# Engineering a nanobody against a thrips dynein light chain

The target was a dynein light chain from thrips (Thripinae), possibly a single domain of it.

Target sequence: MATELDDDKRFSNDEVMAIINECIDNTIGERSYSNENASSWSKTIAAECIKNLNKLEKPYKYTMTCSIMQKNGAGVHSASSCYWDNCNDAVCSVHWENETAHCIVNVFGFAL

Starting nanobody: EVQLVESGGGLVQAGGSLRLSCVASGITSKLGLMAWYRQPPGNERDWVATIYDKLTRYADSVKGRFTVSRDNAKNTLYLQMNSLEPEDTATYYCWDIMRDIWGQGTLVTVSS

Predicted complex (target, then binder):
């Protein structure tokens, strides 16, 4: 049974979105898609996102997914669903893109 | 190498205002995710505010009194502090979260 968290300890969608975007920008930026790059980028983005989320020292366990897709005219749709603590638990989803790639990141925060 | 230098601290009477600056040097790209923290005498550092692009968040204790902003042309982060209280007395630090670089701090003393 989780108690309601104070605002300064709560998952902030804006703050998490900022971390996600910075991690993607620093890792991919204007670089062009290749299968080799995408593999390395996804691992780096995931690691850096978790590292920076932990710096906030909020009472959360985090999980995340990072998907990188080549821009080739095909559509993509992504969805998620959770059965969790509606009061404190949250998700932040970011769809980032440059000229050659899409990057979709989901960060799930589960309050302790 | 990126360096952060805070300035603008000093002695001020309760109810007064101060504007702090954090100038970043050695930057090859724009400022990203930035924060202000403060360390009251004899205590741990406390979060004050975070800014990413135009998105801002504030600790409950400073909401409505403090405003964080940035000037990207000057690579400078600001903290406008209004309606200061003795409890705001602290050394104020800026933090470049993604680069994990802290400034040296500027002391603010608020007297009753």

The target's site was mostly helical, combining acidic residues (D7, D8, D14, E15, E22), nonpolar ones (A18, I19, C23, L56) and the basic K55. All structures and binding effects here were computed, not measured. Each mutant was built from and compared with the reference, the best design so far.

## S29G, K30S and L33N

In the binder's CDR1 loop, L33 lay against target I19, while S29 and K30 had no stable contacts. The mutant ranked lower than the starting design and had no reliable predicted pose. Losing nonpolar contact with I19 may have contributed.

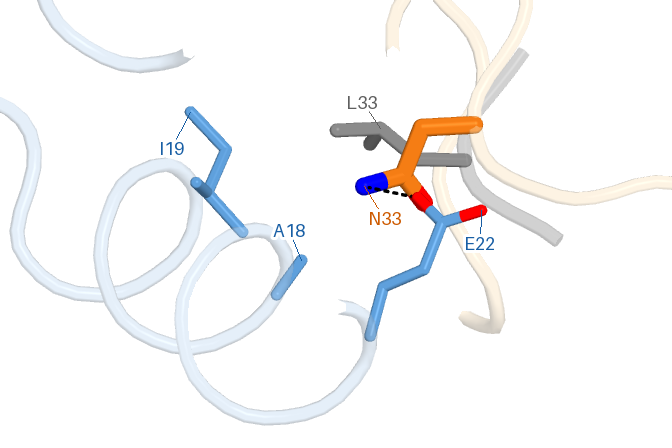
L33N beside target A18, I19 and E22, with the old side chain gray, the new one orange and target residues blue. These views use one predicted model apiece and draw its polar contacts as dashes; a bond that most other predictions lack is treated as absent in the text.

## L33K, R57H and M98R

Binder L33 touched target I19, and M98 touched target E22, C23 and N52. In CDR2, R57 hydrogen-bonded to target S12 and the D7 backbone and lay against E15. This combination ranked lower, with no dependable placement. New charges near nonpolar I19 and C23 were possibly unfavorable.

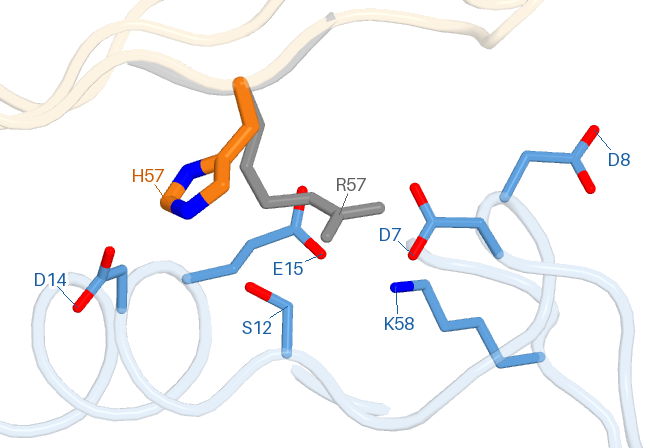
R57H, overlaid on the reference pose, near target D7, S12 and E15.

## R57D and M98L

These changes replaced the arginine bonded to target S12 and the CDR3 methionine against target C23. The mutant ranked lower. Its pose was uncertain, but target D14 and E15 might have repelled the aspartate.

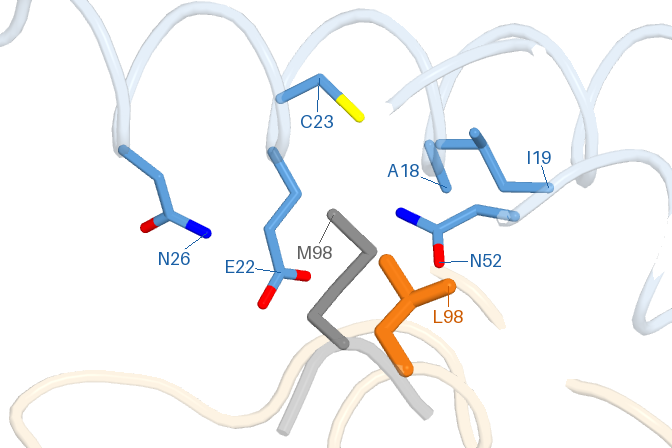
M98L near target E22, C23 and N52.

## T50Y and M98L

Binder T50 hydrogen-bonded to target E15, while M98 lay against target E22, C23 and N52. The pair ranked lower and could not be placed reliably. Tyrosine's bulk or leucine's branching may have fitted poorly.

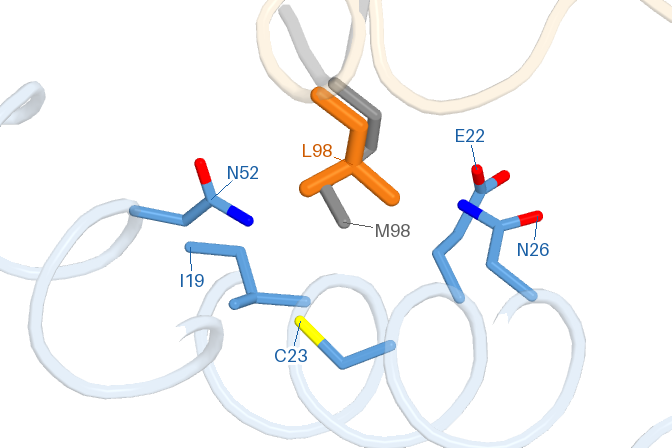
M98L beside target I19, E22, C23 and N52.

## G32A and R57W

Binder G32 only grazed target E22. R57, despite its hydrogen bonds, sat near the like charge of target K58. The mutant ranked higher and became the reference.

W57 lay against target D14 and E15, A32 still only grazed E22, and binder L55 lost contact with D14. Tryptophan plausibly offered a broad packing surface without repelling K58, although its effect was not separated from alanine's.

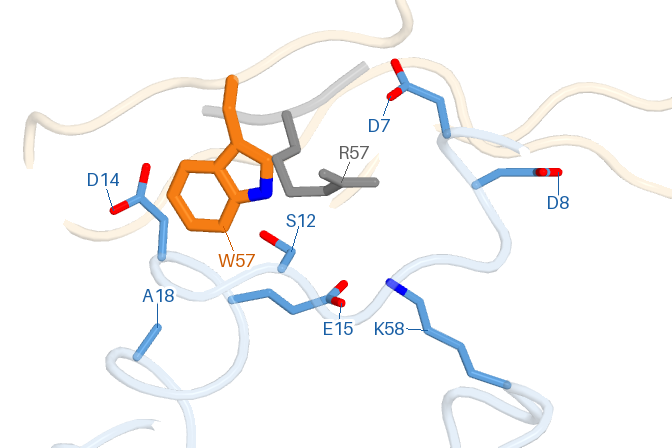
R57W among target S12, D14, E15 and K58.

## Y52H and Y58T

In CDR2, Y52 rested on target A18 and E22 and hydrogen-bonded to E22, while Y58 brushed target D7. This pair ranked higher, and both changes were kept. H52 preserved tyrosine's contacts with a smaller ring, and T58 had no stable partner, so the contacts did not explain the gain.

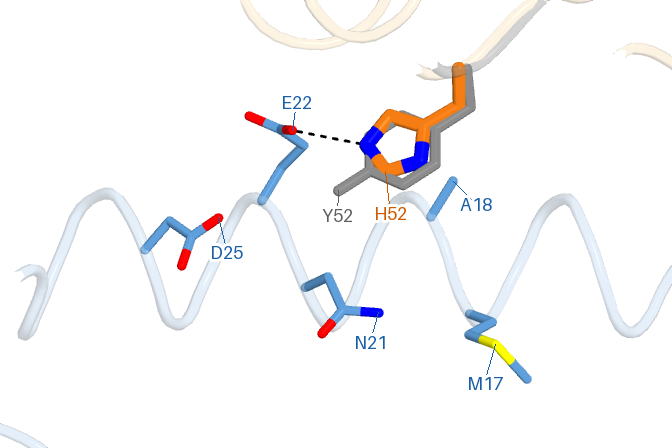
Y52H beside target A18 and E22.

## W57K and I97A

Binder W57 covered target D14 and E15, and the backbone of I97, in CDR3, hydrogen-bonded to target K55. The mutant ranked far lower, without a reliable pose. Although lysine might seem suited to acidic neighbors, both changes removed nonpolar surface, which perhaps mattered more.

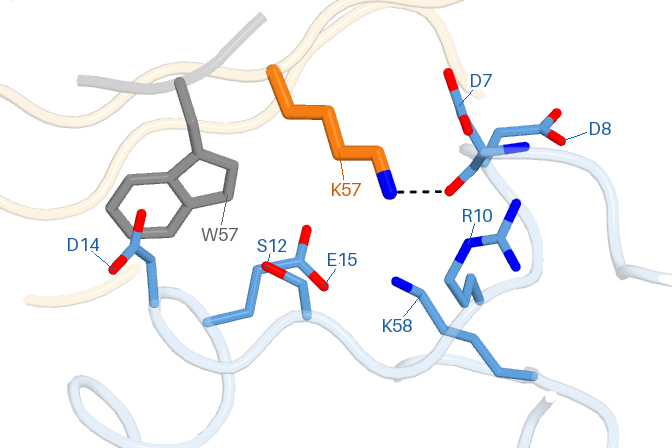
W57K near target D14, E15 and K58.

## A32F and I97V

Binder A32 scarcely reached target E22, while I97 made its backbone bond to target K55. Together the changes ranked far lower and left the pose uncertain. Phenylalanine may have crowded E22, or valine may have been too short.

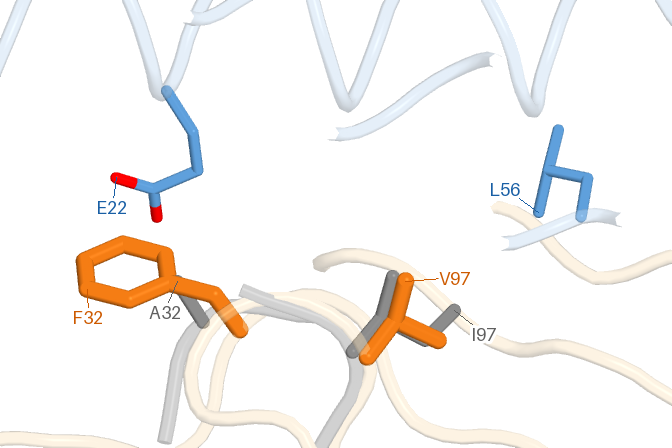
I97V and A32F with target E22 and L56.

## L33M, W95E and I97F

In the reference, L33 touched target A18 and I19, W95 lay against target K55 and L56, and I97 bonded to K55 through its backbone. The mutant ranked higher, and all three changes were carried forward.

M33 touched I19, E95 formed a salt bridge with K55, and F97 kept the backbone bond while covering K55 and L56. Phenylalanine thus appeared to take over the packing role of W95, freeing that position to pair charges, though no change was tested alone. Elsewhere, binder W57 gained a hydrogen bond to target S12, and target D8 exchanged contact with binder W47 for a bond to the backbone of binder D60.

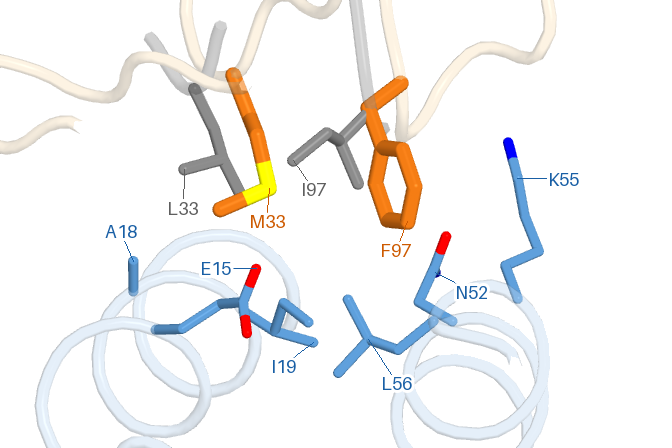
I97F and L33M with target I19, K55 and L56.

## W57R and F97V

Binder W57 engaged target S12, D14 and E15, and F97 covered target K55 and L56. Replacing both ranked far lower. No trustworthy pose emerged, possibly because aromatic packing was removed at both ends of the site.

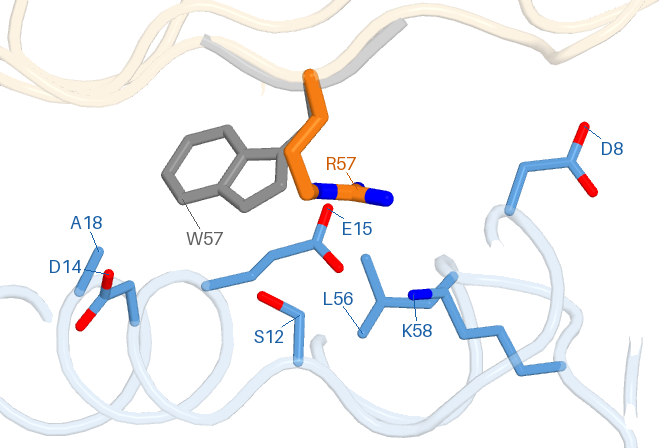
W57R, overlaid on the reference pose, near target S12, D14 and E15.

## H52Y, W57D and F97I

Binder H52 bonded to target E22, W57 lay on target D14 and E15, and F97 on target K55 and L56. The mutant ranked far lower, with its placement unresolved. Aspartate among acidic neighbors was one plausible cause, confounded by two reversions to starting residues.

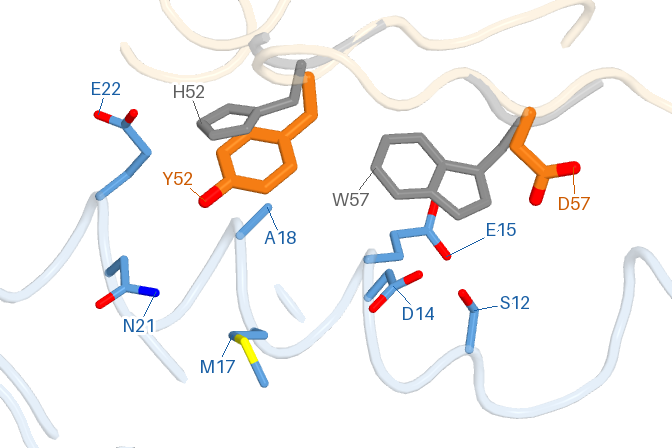
H52Y and W57D, overlaid on the reference pose, with target D14, E15, A18 and E22.

## T58Y, E95W and F97V

Binder T58 grazed target D8, E95 paired with target K55, and F97 covered K55 and L56. This design ranked far lower.

W95 lay against K55 and L56 without a salt bridge, V97 only brushed target N52 and K55, and Y58 had no stable partner. Binder M33 and W47 gained contacts, but L55 lost the packing on target D14 that the reference had regained, and W57 and D60 lost hydrogen bonds. The new packing apparently could not offset these losses.

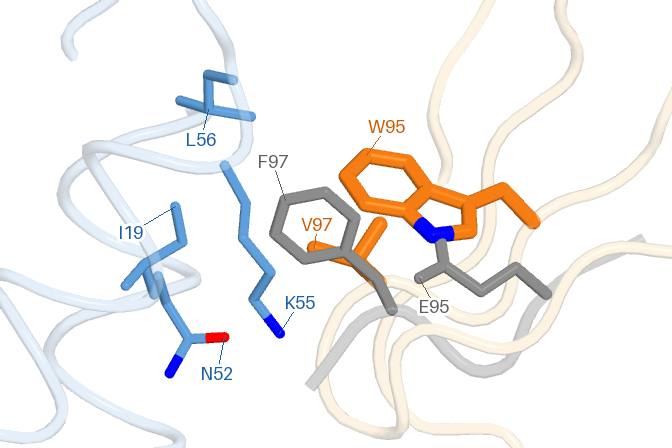
F97V and E95W near target N52, K55 and L56.

## L55Y and F97Q

Binder L55 rested on target D14, and F97 on target K55 and L56. The pair ranked far lower and gave no dependable pose. Polar glutamine was probably a poor substitute for a ring beside L56, though tyrosine may also have contributed.

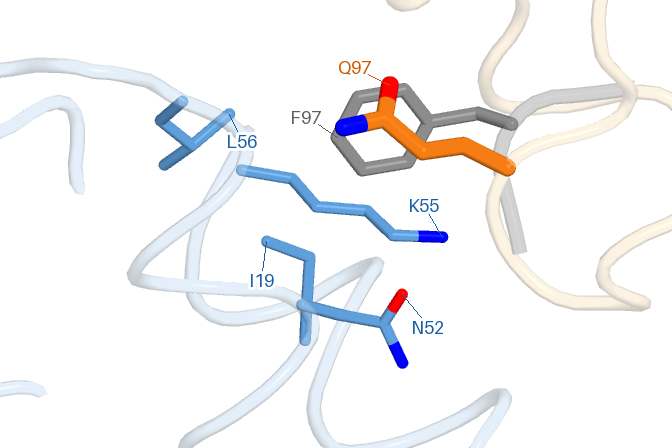
F97Q beside target N52, K55 and L56.

## A32V, L55T and F97H

Binder A32 grazed target E22, L55 touched target D14, and F97 covered target K55 and L56. The resulting mutant ranked far lower.

V32 packed against E22, but T55 had no stable contact. H97 kept the K55 contacts and bonded to the backbone of target N52, yet no longer covered L56. The E95 salt bridge also disappeared, as did a contact between binder M98 and target I19. A polar ring seemingly could not replace phenylalanine, although the other changes clouded this inference.

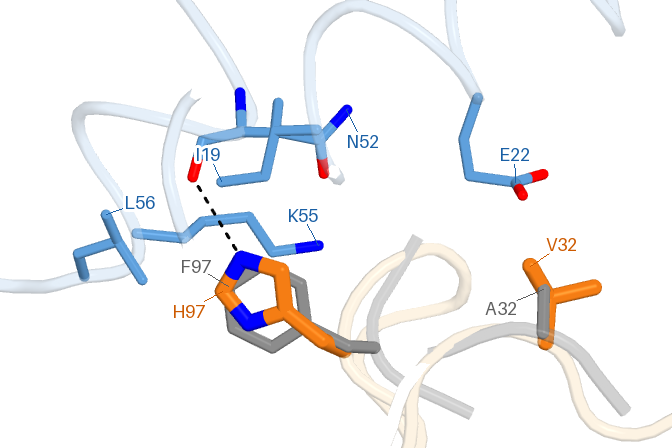
F97H and A32V with target E22, N52, K55 and L56.

## L55W and A59I

Binder L55 lay against target D14, while A59 skimmed target D8. These changes ranked far lower. W55 hardly touched D14 despite its size, and I59 still only skimmed D8. Reduced packing may have mattered, but the contacts did not explain so large a drop.

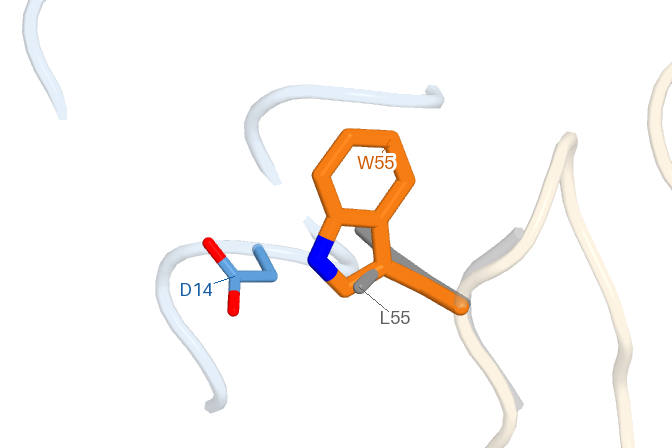
L55W beside target D14.

## H52Y and F97V

Binder H52 contacted target A18 and E22, and F97 contacted target K55 and L56. The mutant ranked far lower, with no reliable pose. Tyrosine had earlier made the same contacts as histidine, so the smaller side chain at 97 seemed the likelier cause, though neither change was isolated.

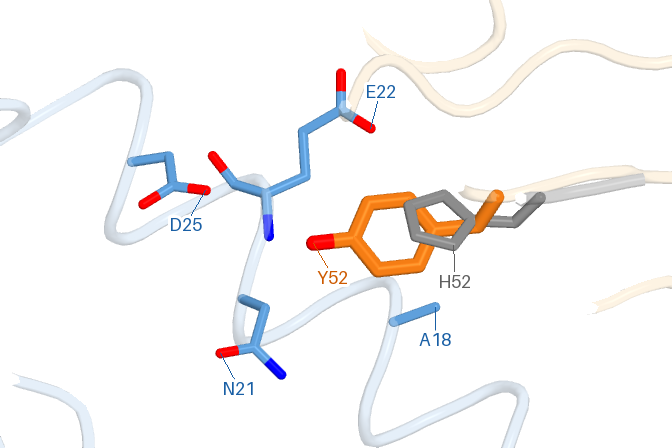
H52Y near target A18, N21 and E22.

## The final design and what the target favored

The best design combined G32A, L33M, Y52H, R57W, Y58T, W95E and I97F. It ranked far higher than the start and had a confidently predicted interface.

Final nanobody: EVQLVESGGGLVQAGGSLRLSCVASGITSKLAMMAWYRQPPGNERDWVATIHDKLTWTADSVKGRFTVSRDNAKNTLYLQMNSLEPEDTATYYCEDFMRDIWGQGTLVTVSS

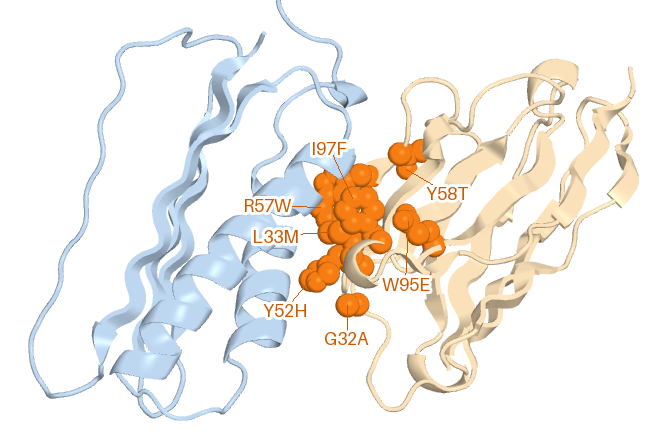
The final complex, with the target pale blue, the binder pale orange and side chains that differ from the start as orange spheres.

Because changes always came in groups, preferences at single positions remained inferences. Despite the site's acidity, the predictions favored large aromatic side chains at two binder positions: W57 against target D14 and E15, and F97 against target K55 and L56. They also favored acidic E95 and D100 to pair with target K55, flexible nonpolar M33 and M98 around target I19, H52 to hydrogen-bond with target E22, and medium-sized L55 against target D14.

The predictions disfavored combinations that put a charge at binder position 57, a smaller or more polar residue at 97, a polar or charged one at 33, or a replacement for leucine at 55 or methionine at 98.